Mutating a minibinder against a bacterial methyltransferase domain protein

The target was a bacterial methyltransferase type 11 domain-containing protein.

Target sequence: MMKLIEENITQTLDEIYLIETLNLDNKTILELGCGNASMTKQLATNGSNRKIIACEVDELQHKKNLNLNIENIEFKLNSAQDIKLEDECIDMIFMFKSFHHIPYDLMKKALSEIERVLKPNGLVYISEPLFMGEQNELIAMFHDEQQVRIDAFEHIKEAVESEQFKLFREIFFQTEIVYENFEDFKNKQMNQTYNDHTITKQLEEEIENKFNSFNDGEQTSFMKPFRVDILQKI

Starting binder sequence: MTLEQVAEIMVEVMEEQNGGKQIEIEILNENGEEETISLEKLVKQNPKKAAILILGLLPSFDKEEFLKRFKEKVEQ

Predicted structure:
């Protein structure tokens, strides 16, 4: 039975471990919501004879990605709910922290498009951060994604329960994230919100006090928890 | 030094951290089936994949001991 949250996560990994236990060589791989292509580059270079199609909806990010010039990656300006690819042409799909960004009313359409482009027995790997833990408490003070993460999970669960997909694996893991100091935390986690003035000086002080309450005397580190659902096309 | 030799050193370090016990992982094989394989066997089959998987276990991997052994091997 699928769970939104696992409270006792003991598996601490870099996500690349989970990815590279899959059979990805000699495959055509689709990444939906590739962002700055950080994971895309790893997918492309960590094996052999991999063809990566990497989709992003942000025009500015897409233009930046086109400058990367990585031979086995094709970047496309494309949404998950309207994938401009032929039926049954993809061996494996990855979504890293991107499914919950799909508008609620389009999540079902996105799963239908994922199913359509996957080959028979193809897999989709959906990785989502959990709304739990100390880093999440800090982030939630200025960026609360609880409901969109619940919505994403409920759509994925419904796709399995309705037998649109088979649940191949459900994995919970955590990864360590380290901040040198509060300025480092601001630069990595608060830049967009900070620049658009949604964080007041008072709120920033509250966030800093909370951040510092987790300090161990040298630097501040957190375990950031994730769920991974690997679904298989029937 | 070959990639296989580098990966062998990595596995030695990981297994010592594991109380001298062999480390087994689950992977998907060429037929898309789940297979349990030891890191020692994986190094021989695909040393690049073995190295990447070990690096993905960063909290468990003793980089200092690895570097010590790597430097000793290079200097032989």
């Amino acid at each position: 039975m699928m769970k939104l949250i696992e409270e006792n996560i003991t598996q601490t990994l870099d996500e690349i471990y989970l990815i590279e236990t899959l059979n990805l060589d000699n495959k055509t791989i689709l990444e939906l919501g590739c962002g700055n292509a950080s994971m895309t580059k790893q997918l492309a270079t960590n094996g052999s004879n991999r063809k990566i199609i990497a989709c992003e909806v942000d025009e500015l990010q897409h233009k930046k990605n086109l400058n990367l010039n990585i031979e086995n990656i094709e970047f496309k300006l494309n949404s998950a709910q309207d994938i401009k690819l032929e039926d049954e042409c993809i061996d494996m799909i990855f979504m890293f922290k991107s499914f919950h960004h799909i508008p609620y009313d389009l999540m079902k359409k996105a799963l239908s498009e994922i199913e359509r482009v996957l080959k028979p027995n193809g897999l989709v790997y959906i990785s989502e951060p959990l709304f739990m833990g100390e880093q999440n408490e800090l982030i939630a003070m200025f960026h609360d994604e609880q409901q969109v993460r619940i919505d994403a999970f409920e759509h994925i669960k419904e796709a399995v329960e309705s037998e649109q997909f088979k649940l191949f694996r459900e994995i919970f893991f955590q990864t360590e994230i380290v901040y040198e100091n509060f300025e480092d935390f601001k630069n990595k986690q608060m830049n967009q919100t900070y620049n658009d003035h949604t964080i007041t000086k008072q709120l920033e002080e509250e966030i800093e006090n909370k951040f510092n309450s987790f300090n161990d005397g040298e630097q501040t580190s957190f375990m950031k928890p994730f769920r991974v659902d690997i679904l298989q096309k029937i | 030094m070959t990639l296989e030799q580098v990966a062998e050193i990595m596995v030695e370090v990981m297994e010592e951290q594991n109380g001298g016990k062999q480390i087994e992982i689950e992977i998907l094989n060429e037929n898309g089936e789940e297979e349990t394989i030891s890191l020692e066997k994986l190094v021989k089959q695909n040393p690049k994949k073995a190295a990447i998987l070990i690096l993905g276990l960063l909290p468990s991997f003793d980089k200092e001991e690895f570097l010590k052994r790597f430097k000793e091997k290079v200097e032989q």

All structures and binding effects here were predicted by computation rather than measured.

The first variant carried L28F and K49N, and its predicted affinity was much lower than that of the starting design, the initial baseline. On the binder's first strand, L28 had made a backbone hydrogen bond with target T21 and packed against L22 and F168. Phenylalanine kept these contacts and also reached target R169. In helix 3, K49 had only grazed target E20 and L22, and asparagine grazed E20 alone. These small shifts did not explain the drop.

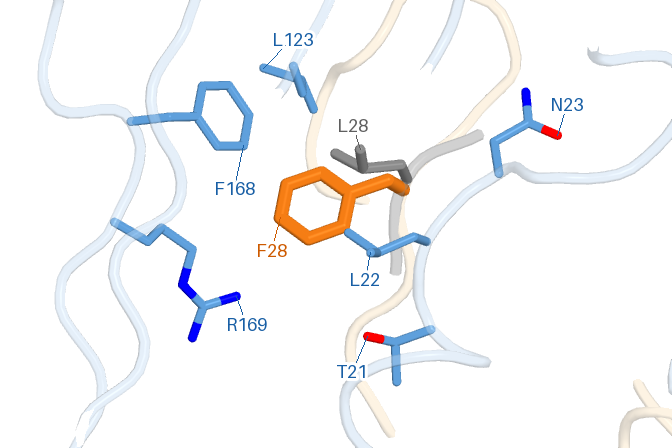
L28F near target T21, L22, F168 and R169, with the old side chain in gray, the new one in orange and target residues in blue. These views use one predicted model apiece and draw its polar contacts as dashes; the text goes by what most predictions agree on, which may be fewer bonds.

With I27N and G56L, computed binding went down sharply. The binder took a different pose, in which strand residue 27 no longer packed against target T21 and only brushed F168 and R169. In helix 3, G56 had made a backbone hydrogen bond with target D14, whereas leucine lay against L13 and L18. Either losing a nonpolar side chain or adding bulk at a close backbone approach could have dislodged the binder.

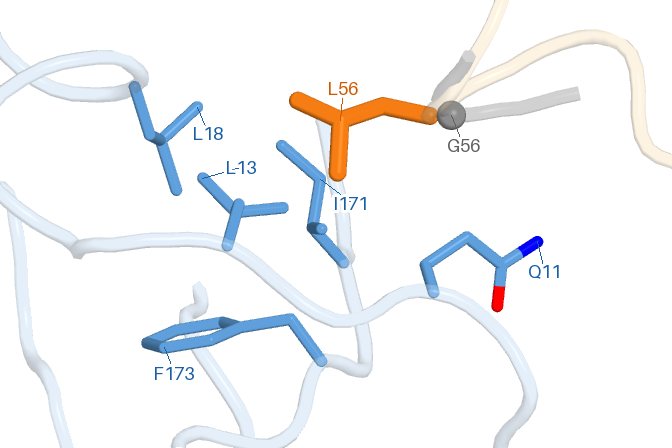
G56L near target L13 and L18, with the old binder superimposed on the new pose.

I52H with G56Y, both in helix 3, was strongly disfavored by the calculation. I52 had rested on target E20 and N46, but histidine retained only N46. Tyrosine packed against target D14, I16 and Y17 without glycine's backbone bond, and binder K48 lost its hold on target T45 and N46. The larger residues may have kept the helix from seating closely.

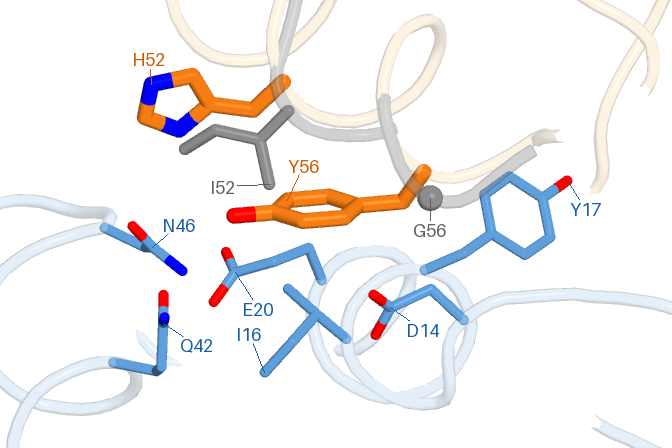
G56Y and I52H among target D14, I16, Y17, E20 and N46.

The strand mutations I25R and I27T gave a much lower predicted affinity. The isoleucines had packed against target Y17 and T21, respectively, and the variant could not be placed on the target with confidence. This suggested that at least one of these positions needed a nonpolar side chain.

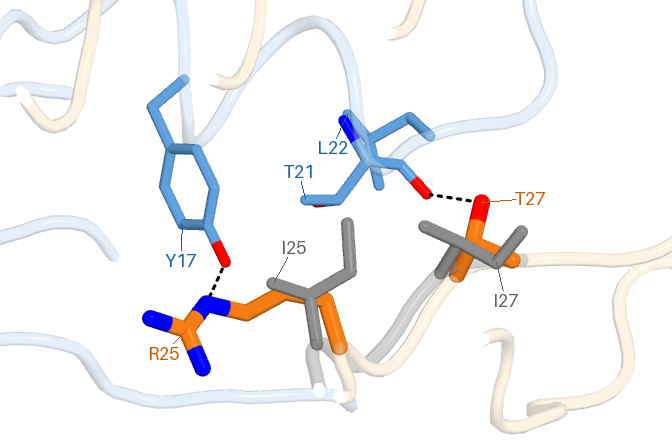
I25R and I27T beside target Y17, T21 and L22.

E30A and K49R left computed binding about level. Loop residue 30 only skimmed target N23 as either glutamate or alanine. Arginine turned the faint contacts of K49 into hydrogen bonds with the backbone of target E20 and T21, without an evident net gain.

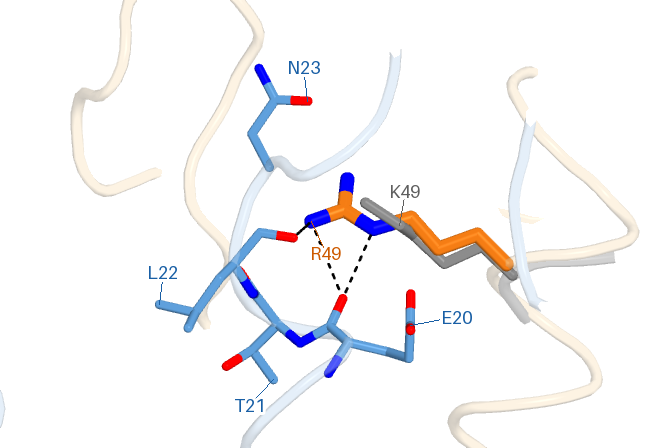
K49R next to target E20, T21, L22 and N23.

When E30A was paired with G32D, predicted affinity was higher. G32, on the second strand, had made no lasting contact, whereas aspartate hydrogen-bonded to target N23 and formed a salt bridge with K27. The backbone of binder A30 now also bonded to N23. Since E30A had shown no benefit in the previous pairing, the carboxylate facing a target lysine was the likelier source of the gain. Both mutations entered the baseline.

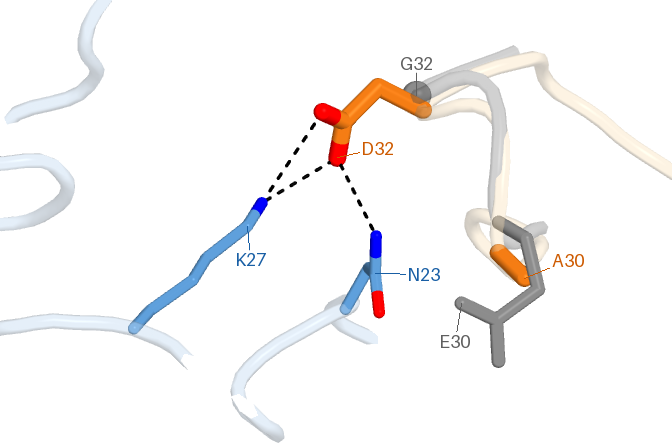
G32D and E30A near target N23 and K27.

Combining E26H, A30Y and K48G sent computed binding far down. Strand residue 26 stayed marginal to target T21, while tyrosine at 30 lost the backbone bond to target N23. K48 had hydrogen-bonded to the backbone of target T45 and lain against N46, and glycine did neither. Glycine may also have loosened helix 3, though the three effects could not be separated.

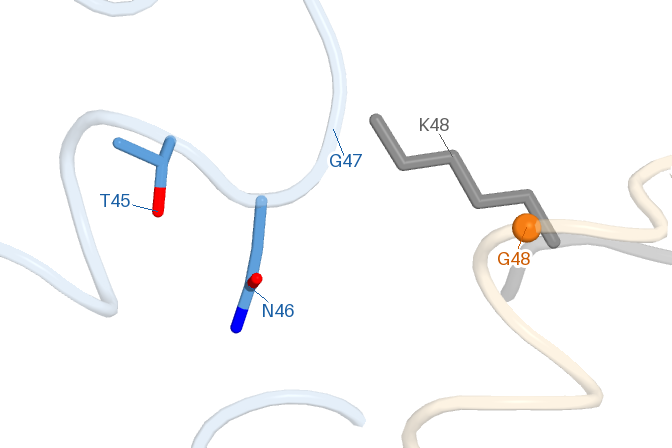
K48G opposite target T45, N46 and G47.

E34A with L57M made little difference to predicted affinity. On the second strand, alanine gave up the salt bridge from E34 to target R169 and its packing on F168, but binder E26 picked up the arginine, perhaps compensating. In helix 3, methionine covered target Y17 as leucine had. Binder D32 also lost its bonds to target N23 and K27, and binder L53 slipped off T21, so those contacts were not indispensable here.

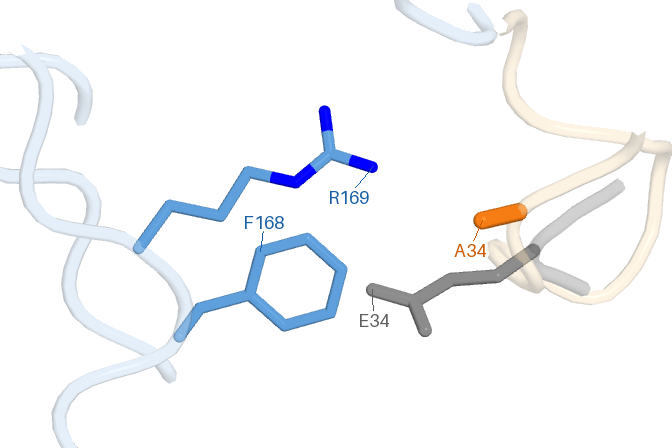
E34A facing target F168 and R169.

The calculation disfavored D32S with K48M. Serine kept the hydrogen bond to target N23 but, being uncharged, lost the salt bridge to K27. Methionine lacked lysine's hydrogen-bonding amine and left target T45 and N46. Binder E34 and L53 also came away from target F168 and T21, respectively. The loss of either charged group could have contributed.

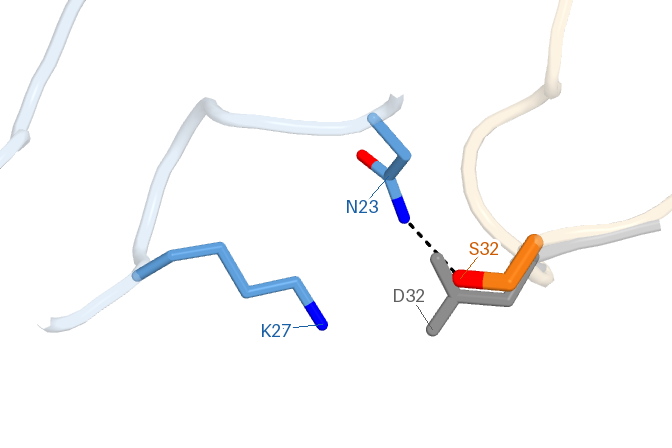
D32S beside target N23 and K27.

For I52H with G56L, predicted affinity was far lower. Histidine gained a hydrogen bond to the backbone of target N46 and still touched E20, but lost the contact that isoleucine made with I16 in this baseline. Leucine packed against target I16, Y17 and E20 in place of glycine's backbone bond to D14. Binder K48 lost its bond to target T45, and L53 its contact with T21. Crowding at 56 was again plausible, although that position was never changed alone.

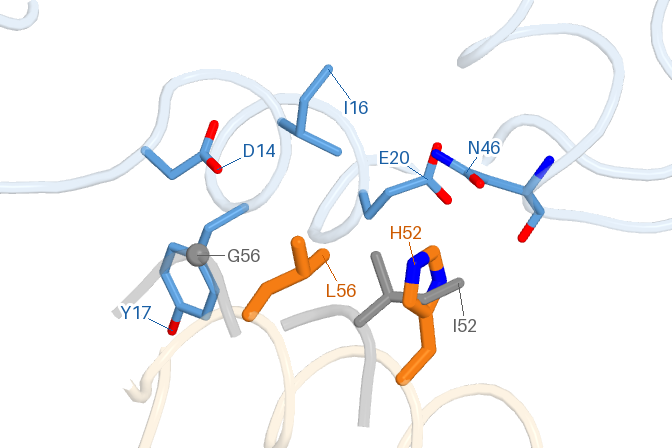
G56L and I52H near target D14, I16, Y17, E20 and N46.

Computed binding fell steeply with L57E and P59A in helix 3. Glutamate hydrogen-bonded to target Y17 where leucine had packed against it, and alanine lost proline's contacts with target T12 and L13. The bond between binder G56 and target D14 disappeared, as did E34's packing on target F168, while binder K48 gained contact with target G47. A polar bond was probably a poor exchange for nonpolar packing at this end of the interface.

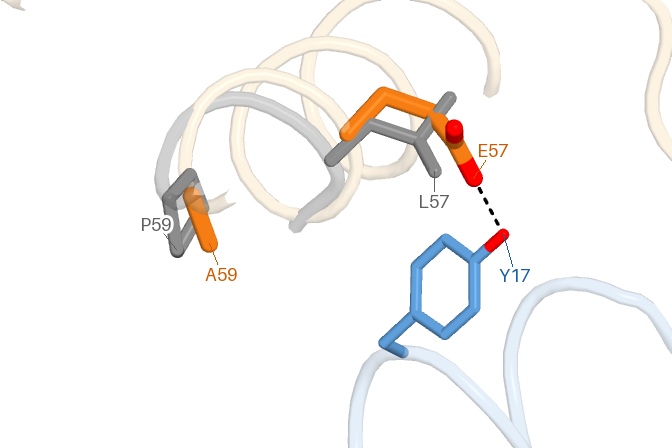
L57E and P59A with target Y17, the old binder superimposed on the new pose.

N29K with K44D was favored by the calculation. Strand residue 29 bonded to target N23 through its backbone both before and after, and residue 44 in helix 2 had no persistent target contact in either form. Elsewhere, binder S60 gained a backbone hydrogen bond with target T12, while E34 left target F168. The mutated residues' own contacts did not account for the gain. This variant became the baseline.

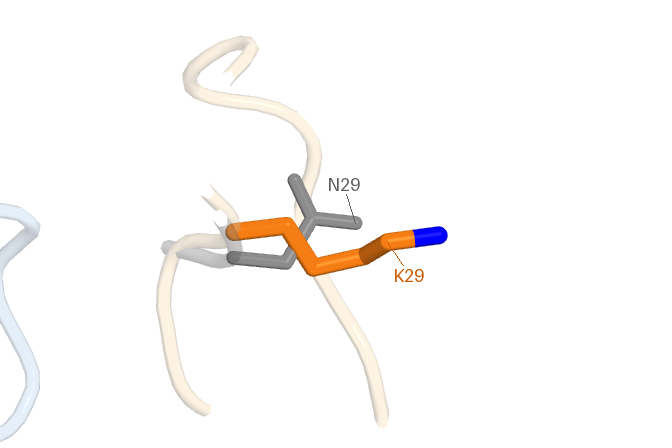
N29K, with no target residue close enough to be drawn.

Predicted affinity was much lower after I52P and V74A. Proline still packed against target E20 and N46, and residue 74 in helix 4 remained off the interface. Binder K48 shifted from target T45 and N46 to G47, and K49 bonded to the backbone of target L22. The bond from binder S60 to target T12 was lost. Proline may have altered helix 3, or alanine may have weakened the binder's own packing.

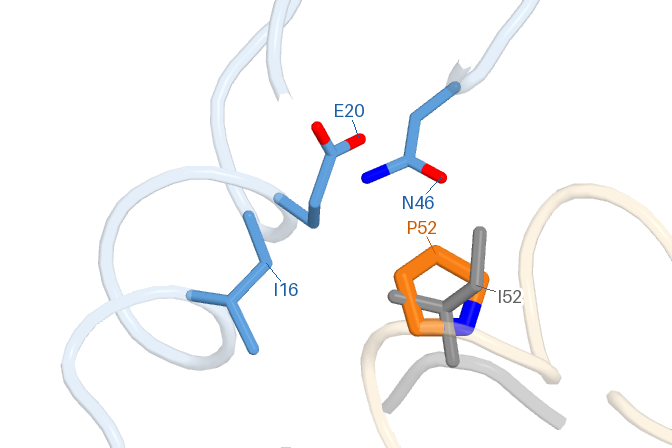
I52P near target I16, E20 and N46.

L58Y in helix 3, together with V74A, also took computed binding a long way down. Neither position held a contact with the target before or after, yet binder S60 again lost its bond to target T12. An indirect effect through the binder's fold was possible, but the contacts could not establish it.

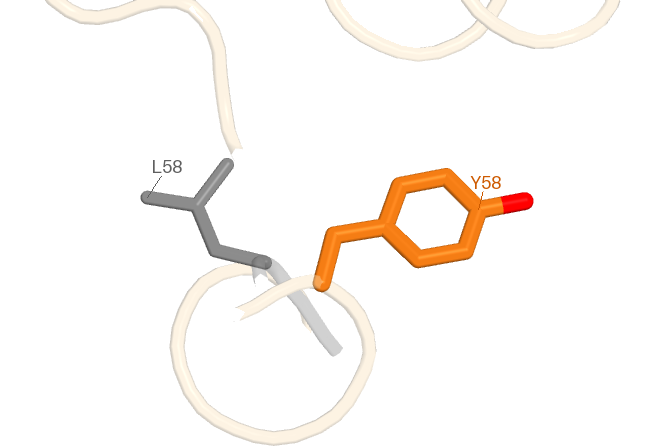
L58Y, with no target residue within drawing range.

The neighboring mutations I52P and L53I were heavily disfavored in the calculation. Isoleucine at 53 kept leucine's packing on target Y17 and E20 and added T21. Proline stayed on target E20 and N46, but the earlier rearrangement recurred: binder K48 moved to target G47, K49 bonded to L22, and S60 released T12. The repeat pointed to proline as the cause of that shift in this baseline.

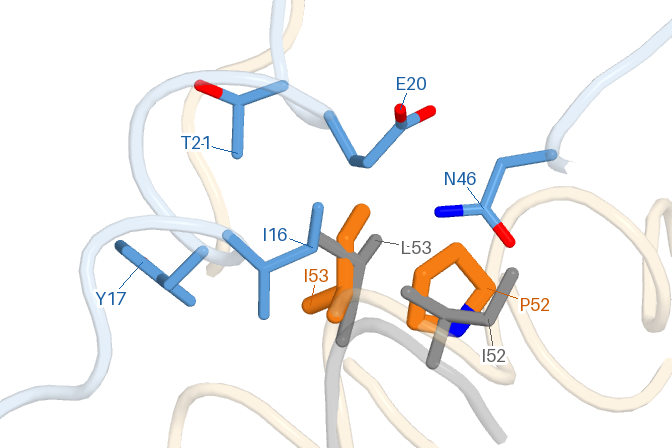
L53I and I52P against target I16, Y17, E20, T21 and N46.

With Q17M, K29N and L53I, computed binding went up. Binder residue 17, in helix 1, stayed clear of the target, and the restored asparagine at 29 kept the backbone bond to target N23. I53 again added target T21 to its contacts with Y17 and E20. Binder E34 regained target F168, while K49 lost a bond to the backbone of target E20. The branched isoleucine may have fitted the target helix more closely, though its share of the gain was not isolated. All three mutations were carried into the baseline.

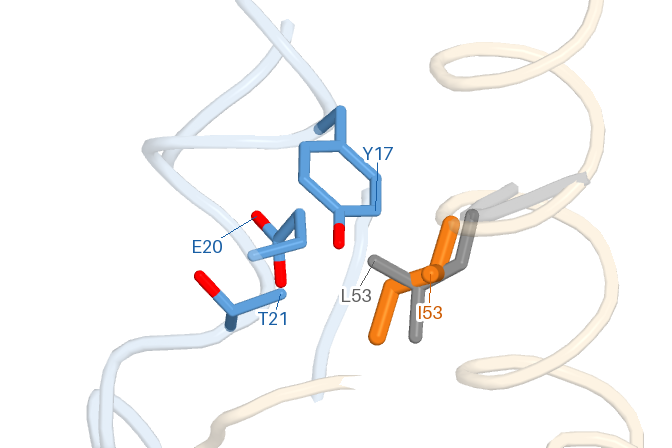
L53I alongside target Y17, E20 and T21.

I52P with E64K left predicted affinity roughly unchanged. Proline kept target E20 and N46 but lost I16, and residue 64 in helix 4 made no regular target contact either way. Binder K48 once more moved from target T45 and N46 to G47, and K49 bonded to the backbone of target E20. This time binder S60 kept its bond to target T12. The cost of proline therefore seemed to depend on the surrounding sequence.

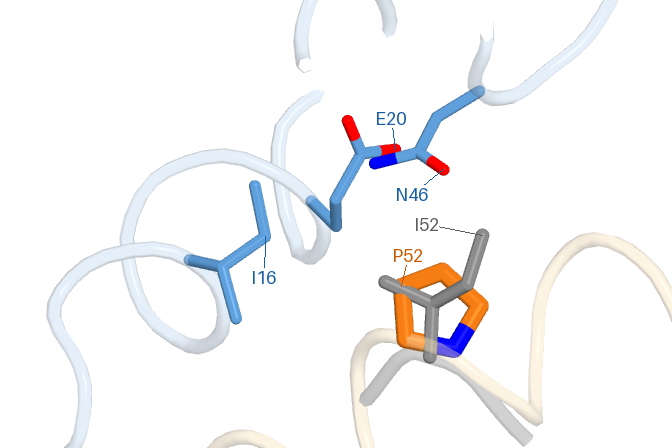
I52P with target I16, E20 and N46.

L28F, D32E and S60L together gave a far lower predicted affinity. Phenylalanine again kept leucine's contacts and added target R169, and glutamate preserved aspartate's bonds to target N23 and K27 while also packing on N23. In helix 3, leucine at 60 lay against target L13 and lost the backbone bond to T12. Binder A30, E34 and I53 lost their respective contacts with target N23, F168 and T21. The larger side chains may have displaced their neighbors, but no single mutation could be blamed.

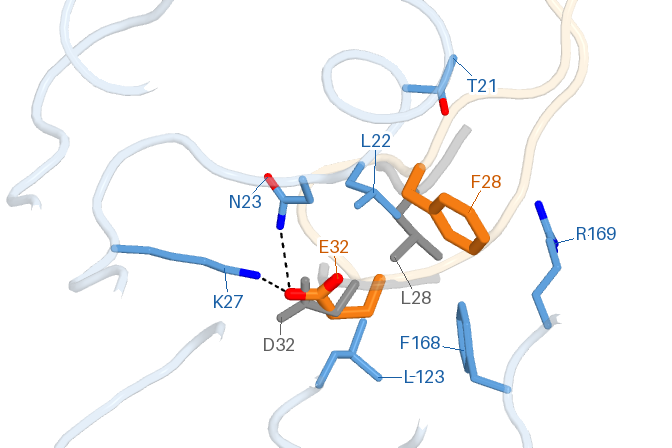
L28F and D32E near target T21, L22, N23, K27, F168 and R169.

The best design overall was the baseline reached with Q17M, K29N and L53I, which differed from the start by Q17M, E30A, G32D, K44D and L53I. Its predicted affinity was much higher than the starting design's, and its interface was modelled with confidence.

Final binder sequence: MTLEQVAEIMVEVMEEMNGGKQIEIEILNANDEEETISLEKLVDQNPKKAAIIILGLLPSFDKEEFLKRFKEKVEQ

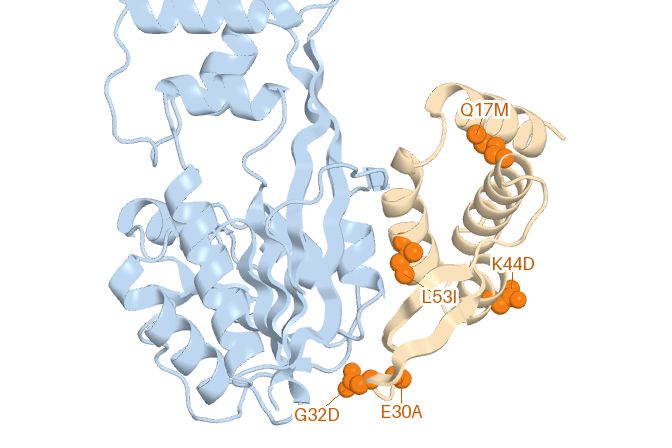
The final complex, with the target in pale blue, the binder in pale orange and the side chains that differ from the start as orange spheres.

The predictions favored a binder that covered target Y17, E20 and T21 with aliphatic side chains, supplied by I25 and I27 on the first strand and I52, I53 and L57 on helix 3, with methionine apparently tolerated at 57. Binder L28 packed against target L22 and F168, and P59 against T12 and L13. Backbone hydrogen bonds joined binder residues 28 to 30 with target T21 and N23, G56 with D14, and S60 with T12. Around these, the calculation favored aspartate at 32 facing target N23 and K27, lysine at 48 near T45 and N46, and possibly an acidic residue within reach of R169.

The predictions argued against polar replacements at binder positions 25, 27 and 57, bulk at 56 or 60, phenylalanine at 28 and histidine at 52. Proline at 52 was risky, as were changes at 58 and 74 away from the interface. Because mutations always came in groups, these preferences were inferences, but added contacts repeatedly failed to raise computed binding when existing backbone bonds were lost.